How do you get a small protein to hold on to a surface that is charged in one place and greasy in the next? Our target, a eukaryotic peptidyl-prolyl cis-trans isomerase, offers flexible loops where arginines and polar groups lie close to hydrophobic side chains. Whatever covers them must make up for the water it displaces.

Here is the target: MGDQLPPGWVKNISKSTGKEYYFNTETQESRWTVPTEEEARSARSNQTSQVRASHILAKHRDSRRPSSWRQENITRSKDEALAIIEGYRKQIENGDATFEQIASKYSDCSSAHKGGDLGFFGRGQMQKAFEDVAFGMTTGEISEPFFTESGCHIVLRTG

And here is our starting design, a 90-residue minibinder: QNVSYENMSKEQLFAYLQFLIRDLRKALEEGDKSDLRNAFFEDNIDYKVAKEIVKEKGLEDDEEFKKIKAEFEELKEKAEKELGIPKLFN

The predicted pose of the binder on its target:
């Protein structure tokens, strides 16, 4: 076990807990346990274990929580939410506004407070549909609209 | 009608945080991992933002907030364990 780490892994100290953890500089995966050689090979074959993304969310009346910082009771339909998100995507594509500007003003997610930024996350941490979109994107790409139990999203992959 | 975190009273902000606790606890108690991921995605994001607003309002040392924080952090830890998320940072 000892001091040998598979390629790409380093040992760090958590500022919040003071405990040692292991970080993969290639995939940005973090864990408390020393990775096995098999786990390290699998991580290298995947190339990325964490991504960073921002999103814009339009909720609808059938969202799991049809409320947001913008509106206590969201009554729009699922189709209207899609149309709203399509409109935001068009504005961003045309250069009429930045992704962050639209997110800050109009997103139904509290991440609007941070320009839509969700920070880094790994697989298993987000809703499955959201995760699949984000991990399938390249940095700088903006997704097509898609639905989760939360509502309709577009995602900007930032890392 | 519109929820604005900046304009929330202390009482409204703490009530909102208590709502997040109830939502996450319900998802944990029901035991469906997919439902838990859906709940945690929203509740954890909302909690992080609400915590920043508590700090901006100078309420971090409020005794009621400390109880709310301790309760939510306990549920967060349980959710992260169930979902397989390493708890390296808060």

The structures and binding effects are all model predictions, so experiments might tell a different story. We compare each variant with the best design so far, the parent sequence.

We begin on the binder's second helix with aspartate 43 to glycine. The aspartate forms a salt bridge with the target's Arg65. Versus the parent sequence, the variant is predicted to bind equally well. Glycine hardly reaches Arg65, but the binder's Asp46 also pairs with that arginine, which may make one bridge dispensable. We keep the parent sequence.

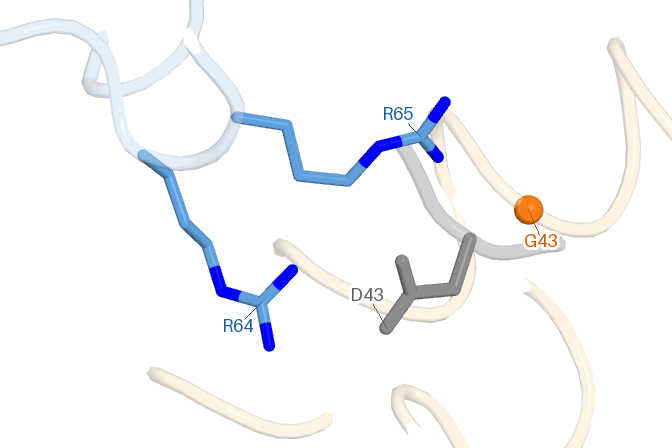
Aspartate 43 to glycine near the target's Arg64 and Arg65, with the old side chain gray, the new one orange and target residues blue. Each close-up shows one of several predicted models, with close polar atoms joined by dashes; the text counts only contacts that most of the models share.

One turn along, we change aspartate 46 to tyrosine. This aspartate bridges to the target's Arg65 and hydrogen-bonds to its Ser110. The predicted change in binding is a large decrease. Tyrosine lies against the target's Arg65, Cys109 and Ser110 and hydrogen-bonds to Lys59, but both original bonds are gone. A bulky neutral ring seems a poor substitute for a compact charge here.

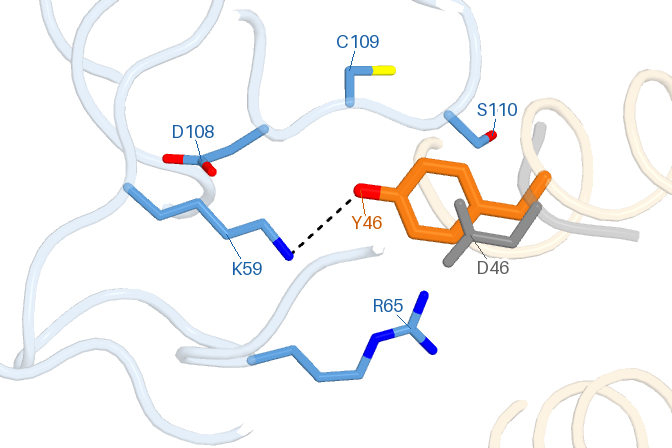
Aspartate 46 to tyrosine, with the target's Lys59, Arg65, Cys109 and Ser110.

Now take tyrosine 5 to glutamine together with glutamate 42 to glycine. Tyr5, in the binder's opening loop, hydrogen-bonds to the target's Ser110, while Glu42, on the second helix, bridges to its Lys59 and Arg64. With these mutations, the binder is expected to hold the target less avidly. Both new residues make only glancing contact, and the binder shifts position. Either loss could be responsible.

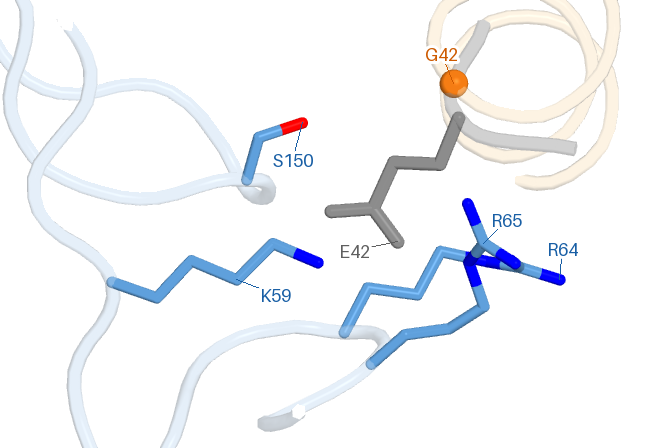
Glutamate 42 to glycine, with the target's Lys59, Arg64, Arg65 and Ser150.

Next come phenylalanine 41 to glutamine and lysine 76 to arginine. Phe41, on the second helix, rests against the target's His55, Met126, Gln127 and Phe130; Lys76, on the third, has no lasting target contact. When we assess binding, this variant is predicted to bind more strongly than the parent sequence. Gln41 still touches the target's Met126 and adds hydrogen bonds to the backbone and side chain of Gln127, while Arg76 stays out of contact. Those bonds plausibly explain the gain, though the mutations are not separated. Both are carried forward.

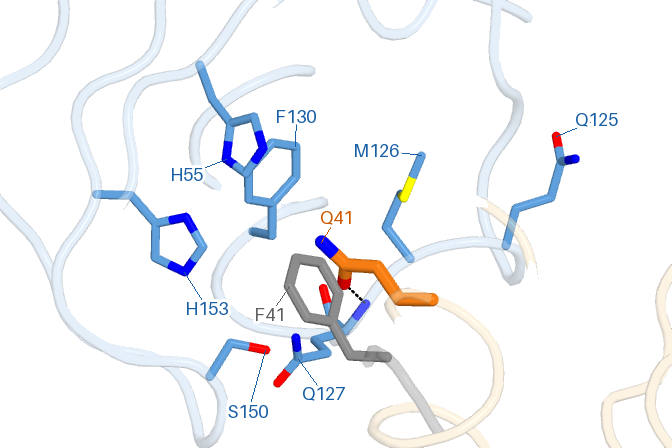
Phenylalanine 41 to glutamine, with the target's His55, Met126, Gln127 and Phe130.

Suppose we return glutamine 41 to phenylalanine, and add lysine 87 to glycine. The glutamine holds the target's Gln127; the lysine, in the binder's tail, has no stable partner. The pair makes predicted binding weaker. The binder shifts, and the ring touches only the target's Met126. This supports a role for the glutamine's hydrogen bonds, although a more flexible tail could contribute.

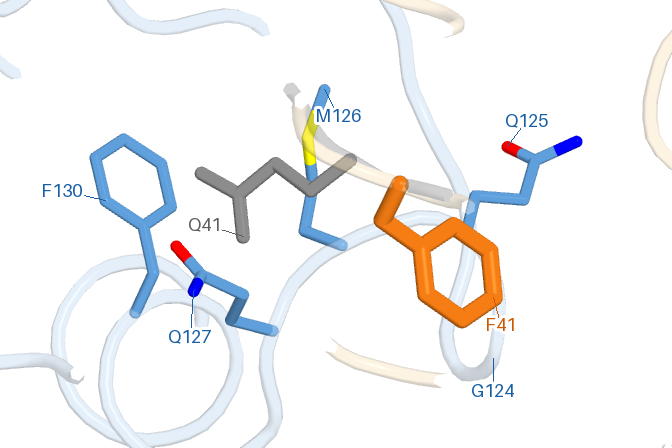
Glutamine 41 to phenylalanine beside the target's Met126, Gln127 and Phe130.

What about lysine 48 to arginine? This second-helix lysine makes no sustained contact with the target. In the presence of arginine, modelled binding appears unaffected. The new side chain just grazes the target's Leu118 and keeps the same charge, so it probably changes little. The parent sequence stands.

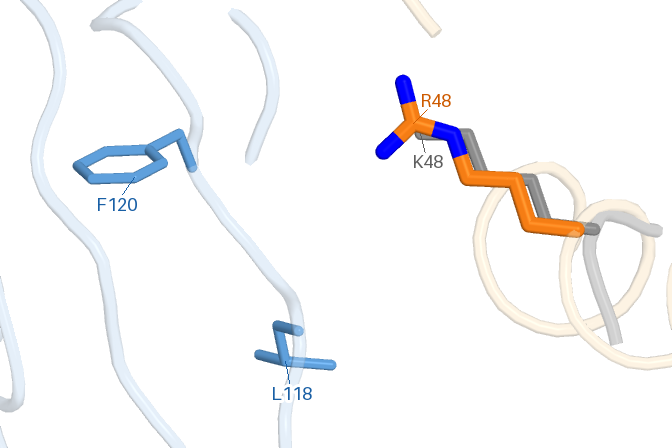
Lysine 48 to arginine, with the target's Leu118 and Phe120.

On the same helix, we combine asparagine 38 to histidine with glutamate 42 to histidine. Asn38 lies against the target's Gln127 and Glu149; Glu42 bridges to its Lys59 and Arg64 and hydrogen-bonds to Ser150. Versus the parent sequence, this variant is predicted to bind far worse. It has no reliable placement on the target, so we cannot describe new contacts. Removing an acid from a basic patch is a plausible cause, but His38 may share the blame.

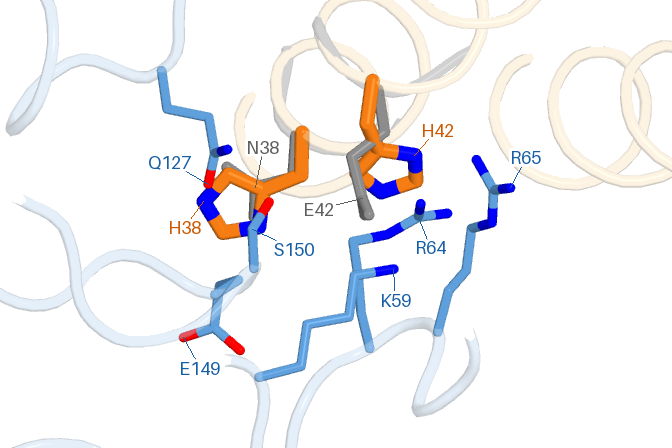
Asparagine 38 and glutamate 42 to histidine, laid onto the parent's pose near the target's Lys59, Arg64, Gln127 and Glu149.

In the opening loop we try serine 4 to proline. The serine only brushes the target's Trp69. The computed change in binding is essentially nil. Proline brushes the same tryptophan, suggesting that the loop tolerates its rigidity. We keep the serine.

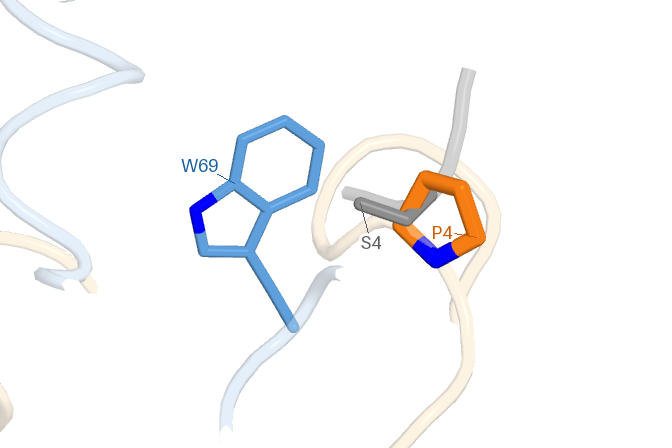
Serine 4 to proline beside the target's Trp69, with the old binder laid onto the new pose.

On the first helix, we change aspartate 23 to glutamate. The aspartate forms a salt bridge with the target's Arg64. With glutamate, the binder is expected to bind less avidly. The bridge survives and contact with the target's Arg65 is added, while the binder's Glu42 loses touch with the target's Ser150. The extra carbon may disturb this charged network, but the contacts offer no clear explanation.

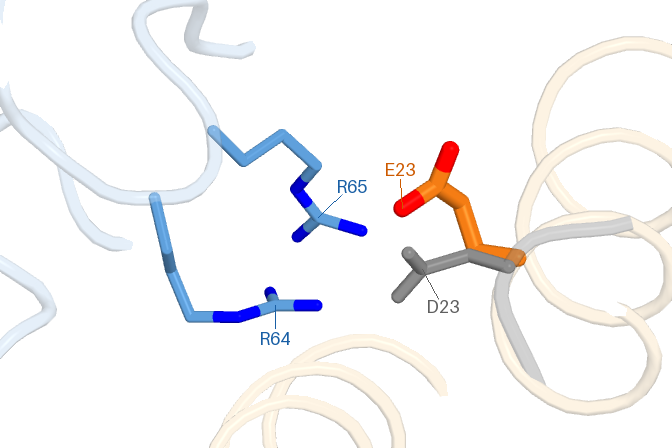
Aspartate 23 to glutamate, with the target's Arg64 and Arg65.

Back on the second helix, consider arginine 37 to glutamine with asparagine 38 to leucine. Arg37 hydrogen-bonds to the backbone of the target's Met126, bridges to Glu131, and touches Gly124 and Lys128. Asn38 meets the target's Gln127 and Glu149. Assessed for binding, the variant comes out far weaker than the parent sequence in the prediction. Gln37 makes only faint contact, while Leu38 keeps its neighbors and adds the target's Arg64. Losing the arginine's reach and charge probably hurts, as might placing leucine among polar groups.

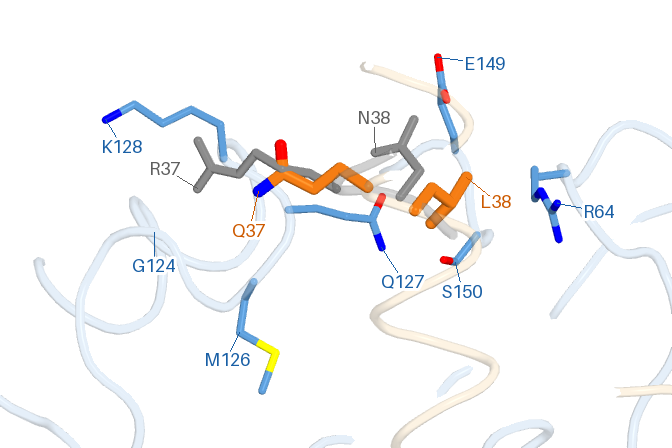
Arginine 37 to glutamine and asparagine 38 to leucine, with the target's Arg64, Gly124, Met126, Gln127 and Glu149.

Now we pair serine 4 to aspartate with leucine 83 to valine. Ser4 skims the target's Trp69, and Leu83, on the third helix, skims its Gly124. These mutations make predicted binding much weaker. Neither new residue keeps a steady contact, and the binder's Ile85 comes away from the target's Gly124 and Gln125. The tail may be displaced, though such light contacts hardly account for so large a drop.

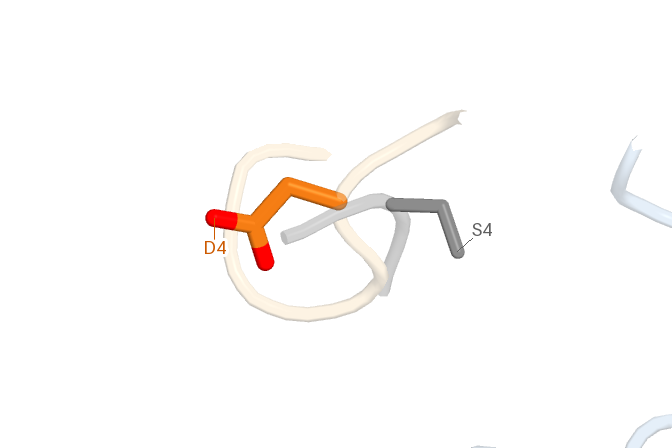
Serine 4 to aspartate, with the old binder laid onto the new pose and no target residue close enough to draw.

Next is tyrosine 16 to valine, on the first helix. In the parent sequence, this tyrosine scarcely touches the target's Arg65. In the presence of valine, predicted binding appears enhanced. Valine has no steady target contact. Elsewhere, the binder's Glu6 gains contact with the target's His113, and its Glu42 lets go of the target's Lys59 and Ser150. The benefit is presumably indirect, and we carry Val16 forward.

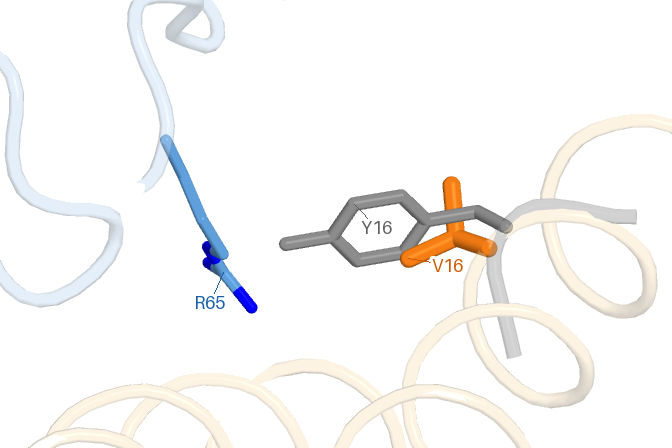
Tyrosine 16 to valine near the target's Arg65.

Then we take asparagine 2 to proline, in the opening loop, with isoleucine 21 to valine, on the first helix. Neither original residue holds a steady target contact. Versus the parent sequence, the variant is predicted to bind worse. Pro2 grazes the target's Arg70, Val21 stays clear, and the binder's Arg37 loses its bridge to the target's Glu131. Altered loop shape or helix packing might be responsible.

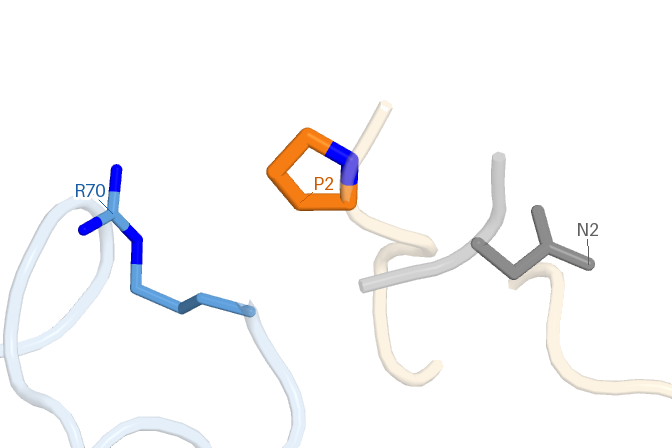
Asparagine 2 to proline near the target's Arg70, with the old binder laid onto the new pose.

Far along the second helix, we try glutamate 52 to aspartate and isoleucine 53 to valine. Glu52 bridges to the target's Lys114, and Ile53 rests on its His113. The predicted change in binding is an increase. Both shorter residues keep those contacts, and the binder's Asn2 now hydrogen-bonds to the backbone of the target's Ser68 and touches Trp69 and Glu72. Perhaps the binder seats more comfortably, though we cannot credit either mutation alone. We keep both.

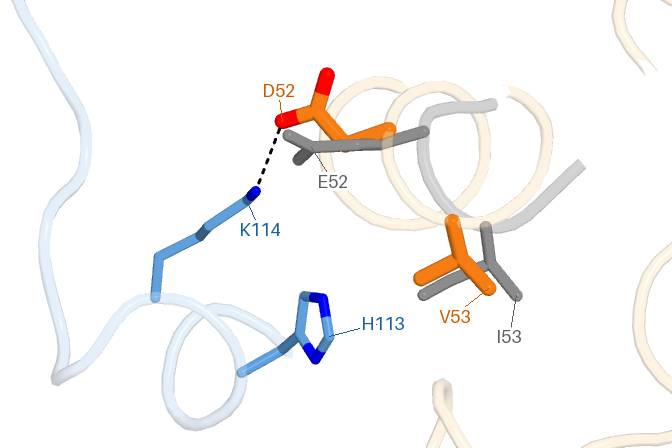
Glutamate 52 to aspartate and isoleucine 53 to valine, with the target's His113 and Lys114.

Consider leucine 20 to proline, within the first helix. The leucine makes only slight contact with the target's Arg65. With proline, the binder is expected to bind less avidly. That slight contact remains, but the binder's Asn2 loses the target's Ser68 and Glu72, and its Ser4 loses Trp69. Proline cannot donate a backbone hydrogen bond, so it may distort the helix and unsettle the preceding loop.

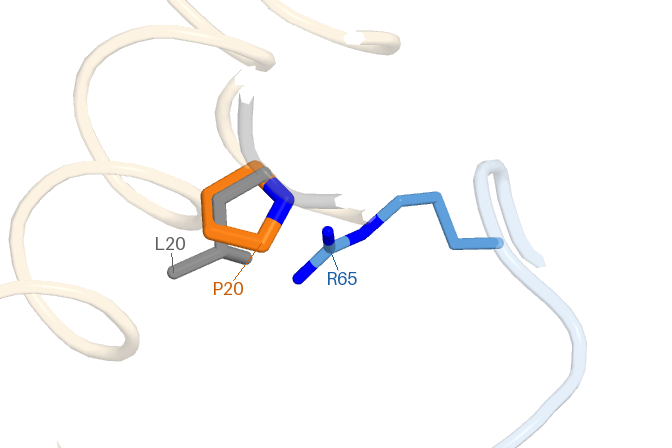
Leucine 20 to proline beside the target's Arg65.

Our best design therefore carries Val16, Gln41, Asp52, Val53 and Arg76, and is predicted to bind far better than the start, with a confidently modelled interface.

Its sequence is: QNVSYENMSKEQLFAVLQFLIRDLRKALEEGDKSDLRNAFQEDNIDYKVAKDVVKEKGLEDDEEFKKIKAEFEELREKAEKELGIPKLFN

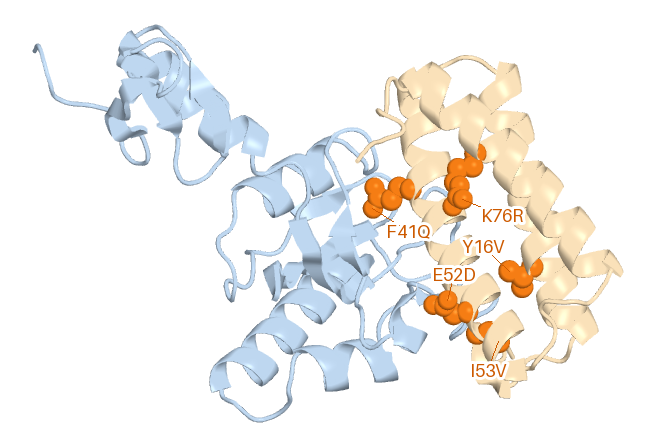
The final complex, with the target pale blue, the binder pale orange and side chains that differ from the start as orange spheres.

So what does this target want? The predictions favor a second helix that matches each patch it crosses. Acids at binder positions 42 and 46, supported by a short aspartate at 23 on the first helix, meet the target's Arg64 and Arg65; the acid at 43 seems optional. Arginine at 37 and glutamine at 41 supply hydrogen bonds to the target's Met126 and Gln127, with the arginine also reaching Glu131. The binder's Ile45 and Val49 provide hydrophobic contact, and its short Asp52 and Val53 suit the target's Lys114 and His113. At binder position 16, valine is preferred to tyrosine.

The predictions argue against aromatic rings at binder positions 41 and 46, a longer acid at 23, and proline at 20. More tentatively, since the evidence comes from paired mutations, they favor leaving Arg37, Asn38, Glu42 and the residues near the binder's tail as they are.